The target is UPF0125 protein FV185_05700 from unclassified Ferrovum, and the binder is an antibody Fv, one heavy-chain and one light-chain variable domain. The chemical problem is a mixed surface: how does one binder satisfy greasy patches, acidic side chains and polar groups that sit side by side?

Both the structures and the binding effects discussed here are computed, the effects being predicted from modelled interfaces, and nothing has been measured.

Target sequence: MICIVGEYVDIKVVYALRDQQWLTSLSVPELTTLEDAIQLSHILDHVPQHEKAQLVFGINGKVRPHHTKLNQGDRVEIYRPRLVNPKEQRRQRA
Starting design: VH: QVQLVESGGGLVKPGGSLRLSCVSSGFTFSDNEMSWVRQAPGGGLEWVANILPSGSLKYYVDSVKGRFTSSRDNTKNSLFLQLNSLRAEDTGIYYCTRLGPKHDNWGQGTLVTVSS VL: DVVLTQSPLSLPVILGQPASISCRSSQSLDESIYFNGLNWFQQRPGQSPRRLIYKASNRDSGVPERFSGSGSGTDFTLEISRVEAEDVGIYYCMQHSVMTSTFGQGTKVEIK

Predicted complex (target, then binder):
């Protein structure tokens, strides 16, 4: 018996830091959202919850809303934003 | 400490309805897909339903499609299973579960008995 | 649908001796779709199930080393190197995918 074809989309999930990266390939159901696909990949299971809150999610090089639905061949990206100097950060927001 | 606590089971006649609940604690409920698994008296385990972390997608074993509906309220750390048009073969203990590479959590189960 | 077939369904064992349970899948368990691969669960009398093995060969935290899993594709095995009294219960293989999950029929392990 073959796996059901056409009900799944094939994606890659990448979590990249300066010195290391993790890459996982998986098939998720059609209509799966960006946020759900990241959880299904388990790529962040080793990451503490407080660090997860800092992460930004994207698709194919662009930041996207968490509920964005995925397409065949999408590359899901997880970024750690660059930390800014606290003094510089306050000036940028003021 | 992770806990999953099911409730809502009981005795019901064929064709009746029940609503099962599962309240969770000790983990970030909204990050996790959740499942329902049942076990008939003296029988084996049978998967019933999966629901994605956001609740956006839900999947069911064929024997319950159209009769059972799973849902979740991530603000209350709660998972639900609505059981409609119950049949004698739906009798069993219903478990709330979280399964993943590093996680294996089961509730104590809640008994559903469907009998005339 | 994936069908998991366990053998044997009843396994009387002698304390201190090895035991082996087989699980055959009706189709290959490609881990890109079946994220946790082939899992093994133990259900002691009167208790909820507990996972022993995930992805065919990885022991869960706190699982004794006497339990080991092996196999790939369609054929999988759970081994207990030296059976202890607390190992009495029913053992299930299981596959998990987003759309479906499947349990084997169960293997009842009891002391002779």
């Amino acid at each position: 018996m073959i796996c059901i074809v056409g009900e799944y989309v094939d994606i890659k999930v990448v979590y990249a830091l300066r010195d290391q990266q993790w890459l996982t390939s998986l098939s998720v159901p059609e209509l799966t959202t960006l946020e759900d696909a990241i959880q299904l990949s388990h790529i962040l299971d080793h990451v503490p919850q407080h660090e997860k809150a800092q992460l930004v999610f994207g698709i194919n090089g662009k930041v996207r809303p968490h509920h964005t639905k995925l397409n065949q061949g999408d590359r899901v990206e997880i970024y750690r934003p660059r930390l800014v100097n606290p003094k510089e950060q306050r000036r940028q927001r003021a | 400490q992770v806990q999953l606590v099911e409730s809502g089971g009981g005795l019901v006649k064929p064709g009746g309805s029940l609503r099962l609940s599962c309240v969770s604690s000790g983990f970030t409920f909204s990050d996790n897909e959740m499942s329902w698994v049942r076990q008939a008296p003296g029988g084996g385990l049978e998967w019933v339903a999966n629901i994605l972390p956001s609740g956006s997608l839900k999947y069911y074993v064929d024997s319950v499609k159209g009769r059972f509906t799973s849902s979740r309220d991530n603000t209350k750390n709660s998972l639900f299973l609505q059981l409609n048009s119950l049949r004698a073969e739906d009798t069993g203990i219903y478990y709330c579960t979280r399964l993943g590479p590093k996680h294996d959590n089961w509730g104590q189960g809640t008994l559903v008995t469907v009998s005339s | 649908d994936v069908v998991l077939t366990q053998s044997p369904l009843s396994l009387p064992v002698i304390l201190g001796q090895p035991a082996s349970i087989s699980c055959r899948s009706s189709q290959s368990l490609d881990e890109s779709i079946y994220f946790n691969g082939l899992n093994w669960f133990q259900q002691r009398p009167g208790q909820s199930p507990r996972r022993l093995i995930y992805k065919a060969s990885n022991r869960d935290s706190g699982v004794p080393e006497r339990f080991s899993g092996s196999g790939s594709g369609t054929d999988f095995t759970l081994e207990i190197s030296r059976v202890e009294a607390e190992d009495v219960g029913i053992y299930y293989c299981m596959q998990h995918s987003v759309m479906t999950s499947t349990f084997g029929q169960g293997t009842k392990v009891e002391i002779k």

Residues are numbered sequentially along each chain, not by an antibody scheme. In the starting model, heavy-chain L52 and P53 lie against the target's D36, L40 and Q39, while heavy-chain S54 and S56 hydrogen-bond to D36. Light-chain I33, V98 and M99 cover the target's Y8, P29 and L40. Each mutant below is built on the best design so far, called the reference.

## Heavy-chain E33Q

Problem: Heavy-chain E33, in CDR-H1, packs on the target's L40. Glutamine has nearly the same size and shape but no charge. What happens when Q takes its place?

Solution: The mutant outperforms the starting design in silico, a plain predicted gain, and becomes the new reference. Yet Q33 makes only slight contact with L40, and light-chain S32 loses a backbone-to-backbone hydrogen bond with the target's S27. The contacts therefore don't account for the gain. A likely reason is that a neutral amide is easier to bury beside a greasy leucine than a negative charge.

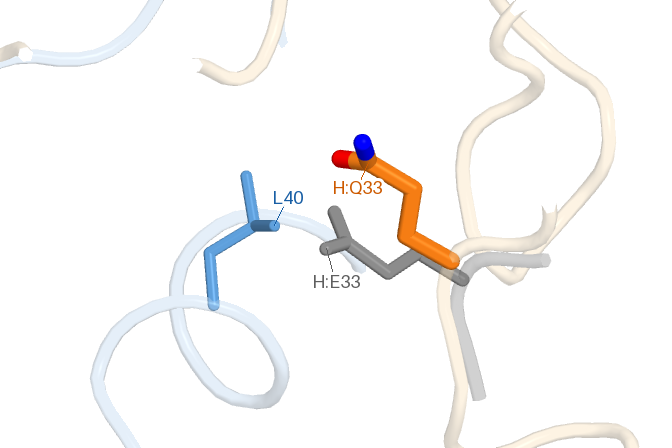
Close-up of heavy-chain E33Q beside the target's L40, with the old side chain gray, the new one orange and the target blue. Throughout, dashed lines are the polar contacts of just the one model drawn; only those that persist from model to model count as bonds in the text.

## Heavy-chain H103R

Problem: Heavy-chain H103 sits in CDR-H3 and has no steady contact with the target. Arginine is longer and reliably positive, and the target has acidic residues in this region. Does the replacement find one?

Solution: No change is predicted, and the reference stays as it was. R103 makes no steady contact either, which fits the flat result: a charge can do little at an interface it doesn't reach.

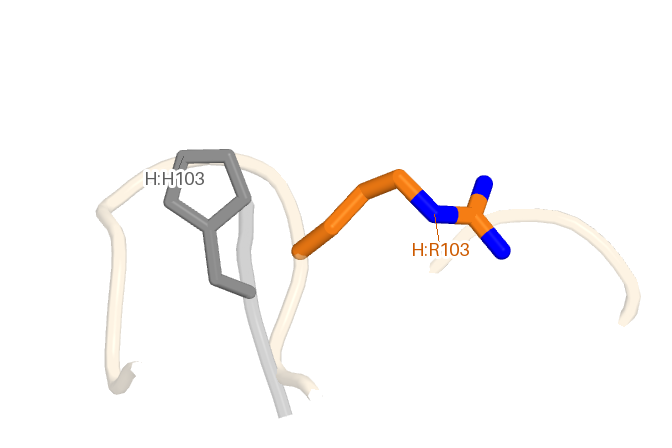
Close-up of heavy-chain H103R, with no target residue close enough to be drawn.

## Light-chain S101G

Problem: Light-chain S101, in CDR-L3, has no steady contact with the target. Glycine removes its side chain altogether. Can a residue that touches nothing matter?

Solution: The mutant outperforms the reference in silico by a plain margin, so G101 is carried forward. No contact at this position appears or disappears, and the model offers no explanation for the predicted gain.

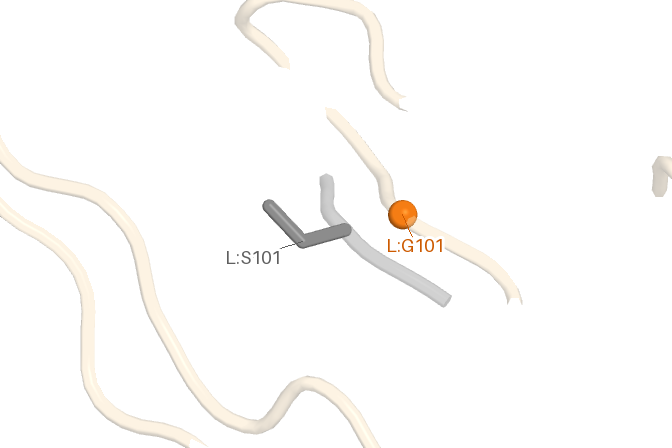
Close-up of light-chain S101G, with no target residue close enough to be drawn.

## Heavy-chain N32D, K58T and H103R

Problem: Three heavy-chain residues without steady target contacts change together: N32 in CDR-H1 becomes aspartate, K58 in CDR-H2 becomes threonine, and H103 in CDR-H3 becomes arginine. What does the combination do that H103R alone did not?

Solution: A plain gain is predicted, and all three replacements enter the reference. R103 now packs on the target's H42 and forms a salt bridge with D45. D32 only grazes H42, and T58 stays out of contact. The pairing of opposite charges at D45 probably helps, but the three changes came together, so none can be given the credit.

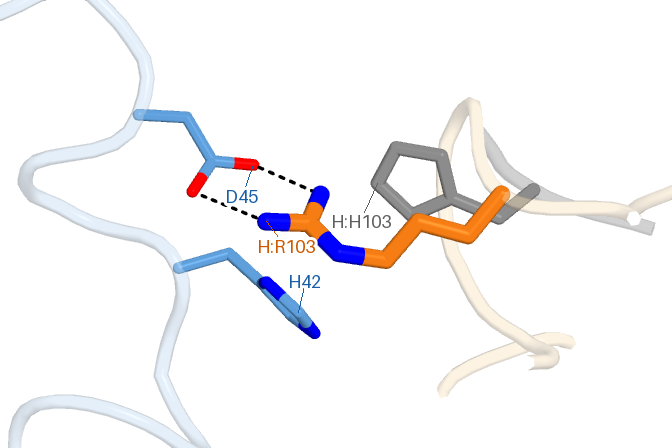
Close-up of heavy-chain H103R near the target's H42 and D45.

## Light-chain S32T

Problem: Light-chain S32, in CDR-L1, hydrogen-bonds to the target's S27. Threonine keeps the hydroxyl and adds a methyl group. Is the extra bulk a help, a burden or neither?

Solution: Neither, as far as the prediction goes: the mutant performs about as well as the reference, which is kept. T32 still hydrogen-bonds to S27, so the likely reading is that the hydroxyl does the same job and the small methyl adds little.

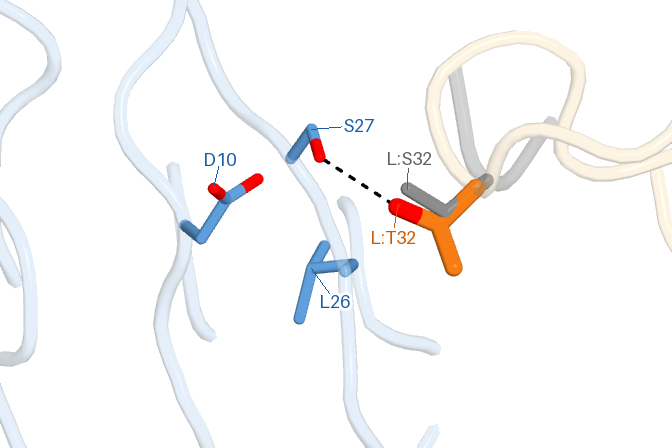
Close-up of light-chain S32T near the target's D10, L26 and S27.

## Heavy-chain L52F

Problem: Heavy-chain L52, in CDR-H2, packs on the target's D36 and L40. Phenylalanine is also greasy, but larger and aromatic. Does more surface mean better packing?

Solution: The mutant underperforms in silico, a plain predicted loss, and L52 stays in the reference. F52 does touch more of the target, reaching P29 and T32 as well as D36 and L40. But the whole pose shifts, and on the light chain S97 and the backbone of M99 both lose their hydrogen bonds to the target's Y8. The larger ring probably gains its contacts at the expense of the other chain's.

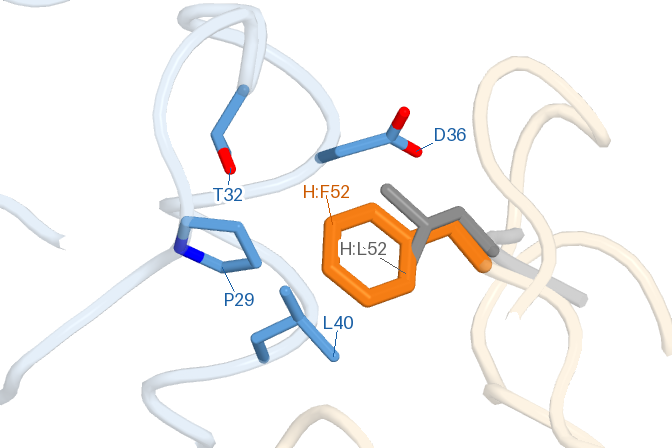
Close-up of heavy-chain L52F near the target's P29, T32, D36 and L40.

## Light-chain S32E

Problem: Return to light-chain S32 and its hydrogen bond to the target's S27. Glutamate is longer and negatively charged. Can this spot accept an acid?

Solution: A large loss is predicted, and the reference is unchanged. The model no longer places E32 with confidence, so there are no new contacts to interpret. One plausible cause is charge, since the target's own acidic D10 lies nearby.

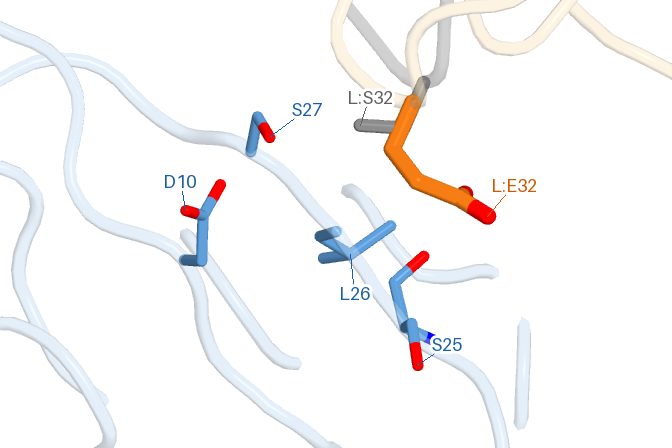
Close-up of light-chain S32E near the target's D10, S25, L26 and S27.

## Heavy-chain Q33E and L99T with light-chain S97T

Problem: Three replacements arrive at once. Heavy-chain Q33, which packs on the target's L40, goes back to glutamate. Heavy-chain L99, in CDR-H3 and without steady contact, becomes threonine. Light-chain S97, in CDR-L3 and hydrogen-bonded to the target's Y8, becomes threonine too. How does the set fare?

Solution: It underperforms the reference in silico by a plain margin and is not carried forward. E33 still packs on L40 and T97 still hydrogen-bonds to Y8, while T99 touches nothing steadily. What disappears is the packing of heavy-chain R103 on the target's H42. That may contribute to the predicted loss, but the blame can't be divided among the three.

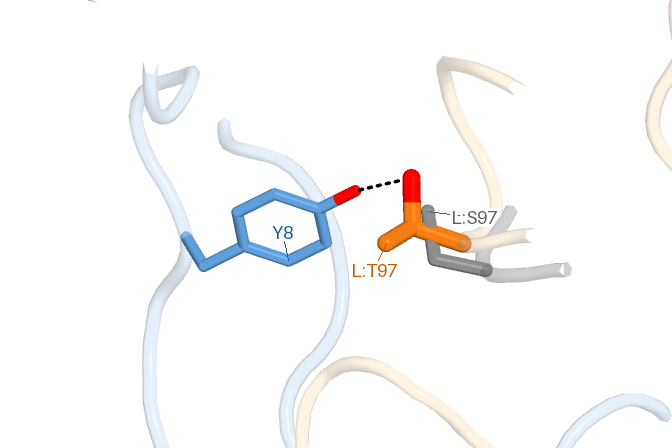
Close-up of light-chain S97T beside the target's Y8.

## Light-chain S32R

Problem: Light-chain S32 hydrogen-bonds to the target's S27. Arginine is long like glutamate, but positive. Is it length or charge that counts here?

Solution: The prediction shows no real difference from the reference, which stands. R32 gives up the bond to S27 and packs on the target's S25 and L26 instead, and the new contacts plausibly offset the lost one. Length alone, then, seems not to be forbidden, which leaves negative charge as the likelier trouble with E32.

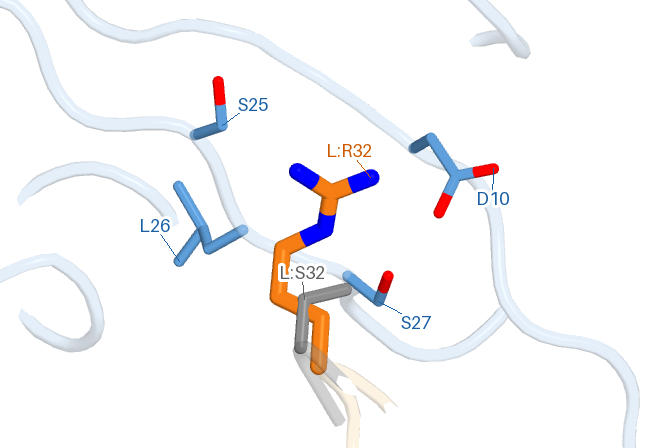
Close-up of light-chain S32R near the target's D10, S25, L26 and S27.

## Heavy-chain S54Y

Problem: Heavy-chain S54, in CDR-H2, hydrogen-bonds to the target's D36 through both its side chain and its backbone. Tyrosine also carries a hydroxyl, on a far bulkier aromatic side chain. Can it stand in?

Solution: It cannot, according to the model: a large loss is predicted, and S54 remains. Y54 has no reliable placement at the interface. Size is the probable reason, because a hydroxyl on a big ring can't occupy the same space as serine's.

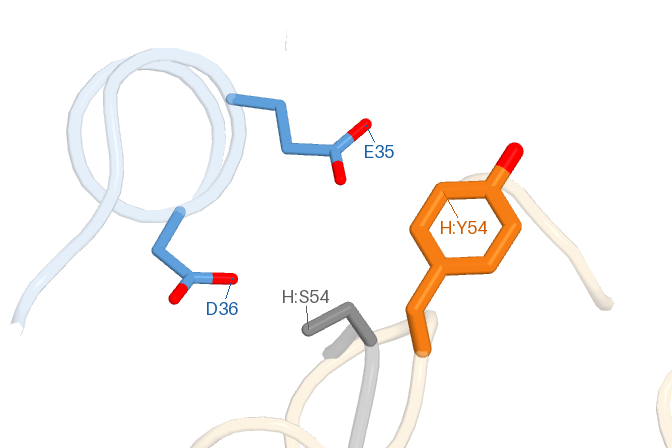
Close-up of heavy-chain S54Y near the target's E35 and D36.

## Light-chain E31R

Problem: Light-chain E31, in CDR-L1, has no steady target contact. Arginine reverses its charge. Does the target notice?

Solution: Hardly, by this prediction: the mutant comes out level with the reference, which is retained. R31 makes no steady contact, and a charge swap that stays off the surface would be expected to matter little.

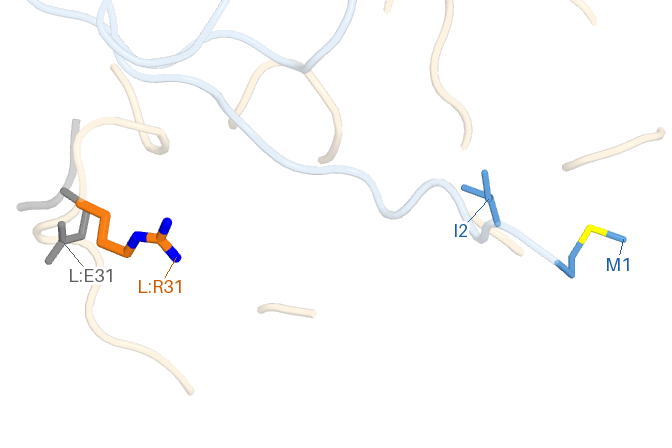
Close-up of light-chain E31R near the target's M1 and I2.

## Light-chain S97L

Problem: Light-chain S97 hydrogen-bonds to the target's Y8. Leucine offers greasy contact but has nothing to hydrogen-bond with. Is that a fair trade beside an aromatic residue?

Solution: The model predicts a large loss, so S97 is kept. L97 does pack on Y8, but light-chain S32 loses its hydrogen bond to S27 and M99 no longer packs on Y8. The likely reason is that leucine's packing can't repay the lost polar contacts.

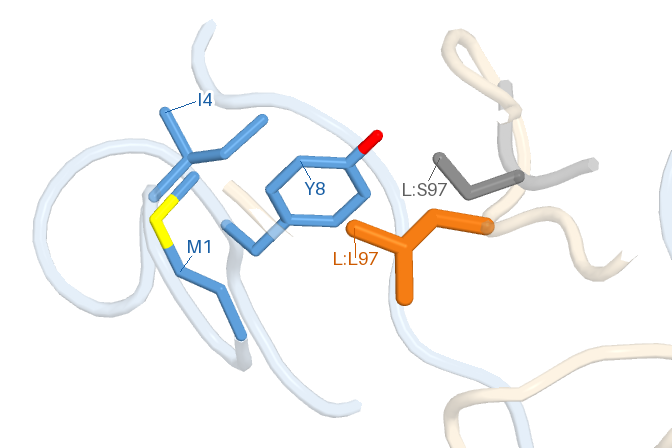
Close-up of light-chain S97L near the target's M1, I4 and Y8.

## Heavy-chain L52N

Problem: Heavy-chain L52 packs on the target's D36 and L40. Asparagine is smaller and polar. Could it suit the acidic neighbour better?

Solution: It underperforms in silico by a wide margin, and the reference keeps its leucine. N52 can't be placed with confidence. The inference is that a polar amide is a poor substitute for a greasy side chain next to L40.

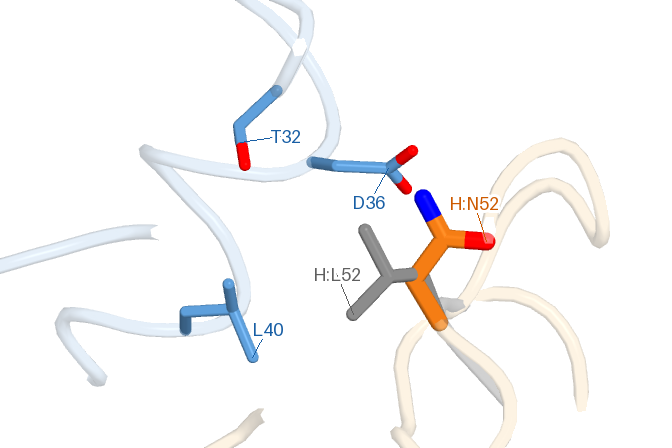
Close-up of heavy-chain L52N, laid onto the earlier design's pose, near the target's T32, D36 and L40.

## Light-chain M99Y

Problem: Light-chain M99, in CDR-L3, packs on the target's E7, Y8 and P29, and its backbone hydrogen-bonds to Y8. Tyrosine brings an aromatic ring and a hydroxyl. Does it improve on a flexible methionine?

Solution: A large loss is predicted, and M99 stays. Y99 packs on the target's G6, Y8 and P29, and its side chain hydrogen-bonds to the backbone of E7, but the backbone bond to Y8 is gone. That loss may matter, though the remaining contacts look respectable and don't fully explain so poor a result.

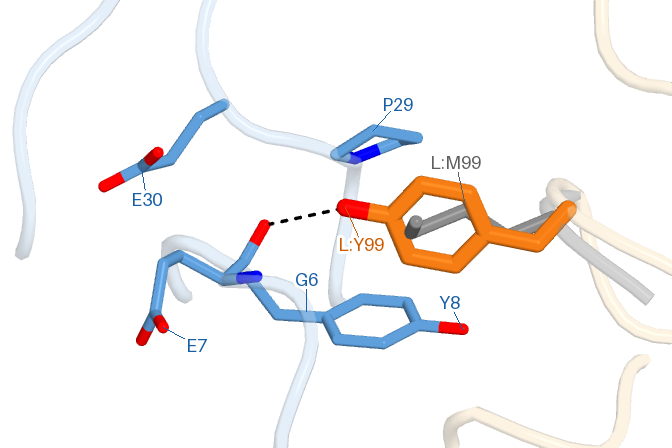
Close-up of light-chain M99Y near the target's G6, E7, Y8, P29 and E30.

## Heavy-chain T28I, S54M and L57D

Problem: Three heavy-chain contacts change together. T28, in CDR-H1, packs on and hydrogen-bonds to the target's Q49 and becomes isoleucine. In CDR-H2, S54, bonded to D36, becomes methionine, and L57, packed on L31, becomes aspartate. What survives?

Solution: Very little, on this prediction: the loss is large, and the reference is unchanged. None of the three new residues has a dependable position. Replacing polar with greasy at 54 and greasy with charged at 57 probably mismatches the surface, but the trial can't say which replacement does the harm.

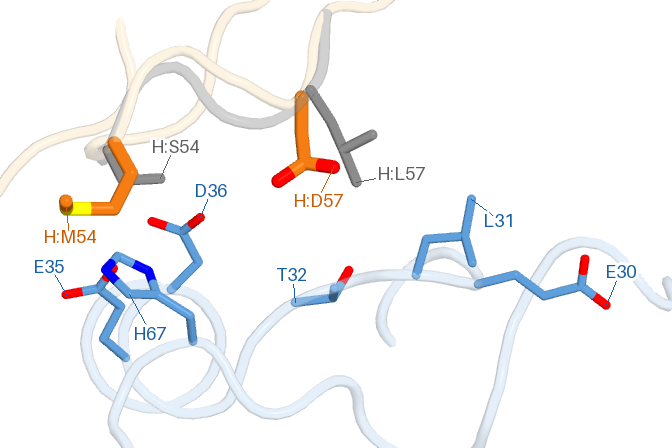
Close-up of heavy-chain L57D and S54M, laid onto the earlier design's pose, near the target's E30, L31, T32, E35, D36 and H67.

## Heavy-chain T28G

Problem: Now heavy-chain T28 changes alone. Glycine removes the side chain that packs on and hydrogen-bonds to the target's Q49. How much is that contact worth?

Solution: Apparently not much: the mutant matches the reference in silico, and T28 is kept. G28 scarcely meets Q49, yet the prediction doesn't move, so this contact probably contributes little to the computed binding.

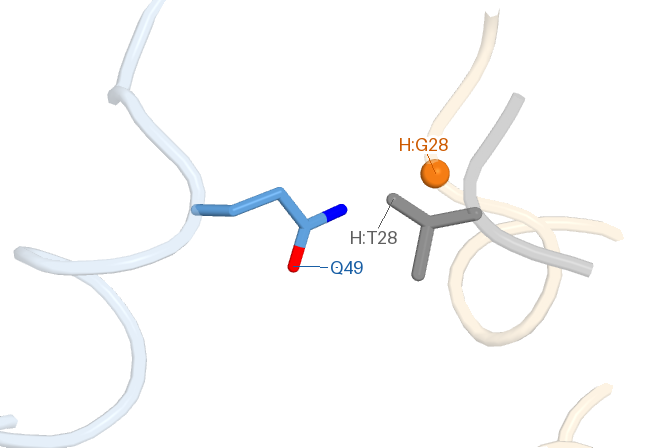
Close-up of heavy-chain T28G near the target's Q49.

## Heavy-chain P53N

Problem: Heavy-chain P53, in CDR-H2, packs on the target's D36 and Q39. Asparagine is polar, as those neighbours are. Is it a better match?

Solution: The prediction is a large loss, and P53 remains. N53 still packs on D36 and Q39, and the backbone of heavy-chain D31 even gains a hydrogen bond to Q39. But the pose shifts and heavy-chain Q33 loses its packing on L40. The loss of that contact may be part of the answer, though it hardly seems enough for a drop this size.

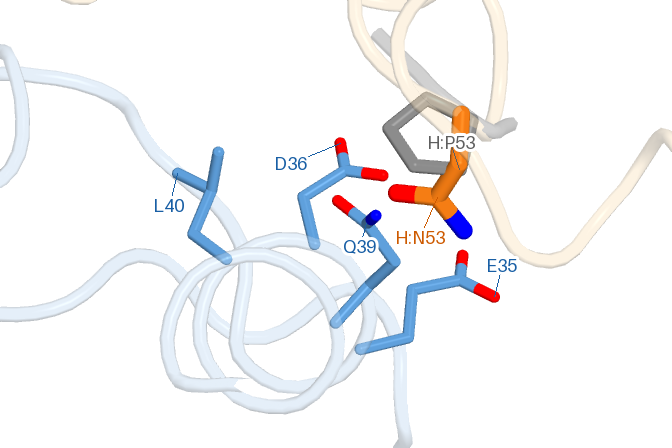
Close-up of heavy-chain P53N near the target's E35, D36, Q39 and L40.

## Heavy-chain L52W with light-chain I33S and S97R

Problem: Both chains change here. Heavy-chain L52, packed on the target's D36 and L40, becomes tryptophan. Light-chain I33, packed on Y8 and S27, becomes serine, and light-chain S97, hydrogen-bonded to Y8, becomes arginine. Can the interface absorb all three?

Solution: It underperforms badly in silico, and the reference stands. None of the new side chains is confidently placed. Greater bulk at 52 and 97 and a lost greasy contact at 33 are all plausible causes, and this mutant can't separate them.

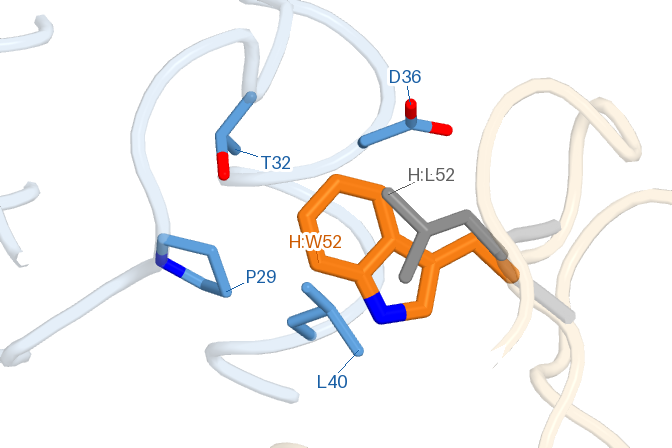
Close-up of heavy-chain L52W near the target's P29, T32, D36 and L40.

## The best design and what the target wants

The best design overall is the mutant that added heavy-chain N32D, K58T and H103R to the earlier E33Q and light-chain S101G. Its predicted gain over the starting design is large.

Final design: VH: QVQLVESGGGLVKPGGSLRLSCVSSGFTFSDDQMSWVRQAPGGGLEWVANILPSGSLTYYVDSVKGRFTSSRDNTKNSLFLQLNSLRAEDTGIYYCTRLGPKRDNWGQGTLVTVSS VL: DVVLTQSPLSLPVILGQPASISCRSSQSLDESIYFNGLNWFQQRPGQSPRRLIYKASNRDSGVPERFSGSGSGTDFTLEISRVEAEDVGIYYCMQHSVMTGTFGQGTKVEIK

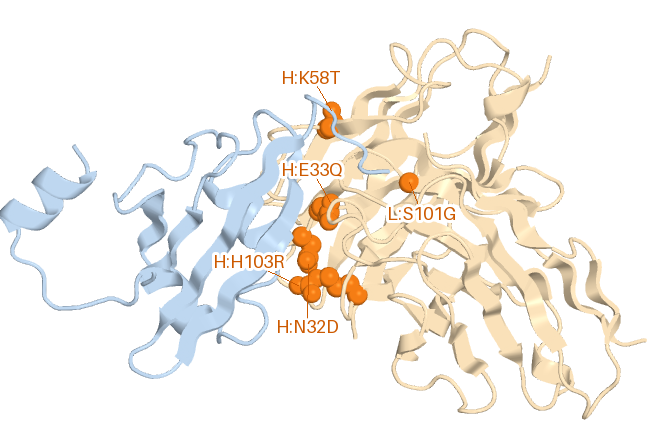
The whole final complex, with the target pale blue, the binder pale orange and the side chains that differ from the start shown as orange spheres.

What do the predictions favor against this target? On the heavy chain, CDR-H2 carries much of the interface. Position 52 favors leucine, a medium-sized greasy side chain against L40 and D36: phenylalanine costs something and asparagine costs a great deal. Position 53 favors proline. Position 54 favors a small serine bonded to D36, and tyrosine there is heavily penalized. Leucine 57 covers L31, but its replacement was tried only in company.

At heavy-chain 33, neutral glutamine is preferred to glutamate beside L40; the return to glutamate also came with a loss, though alongside other changes. Arginine 103 can pair with D45, but it did nothing alone in an earlier background, so its value remains uncertain. D31 forms a modelled salt bridge with K52 that no mutant tests.

On the light chain, position 97 favors a small side chain that can hydrogen-bond to Y8, and leucine is a poor exchange. Threonine kept that bond, but in a losing combination. Position 99 favors methionine over tyrosine. Position 32 tolerates serine, threonine or arginine, but not glutamate. Glycine at 101 is favored for reasons the contacts don't reveal.

Heavy-chain 28 and light-chain 31 look permissive, at least to the single replacements tried. Above all, the predictions advise against adding bulk or swapping polarity where the binder already fits closely: a new side chain can make contacts of its own and still cost the interface more elsewhere.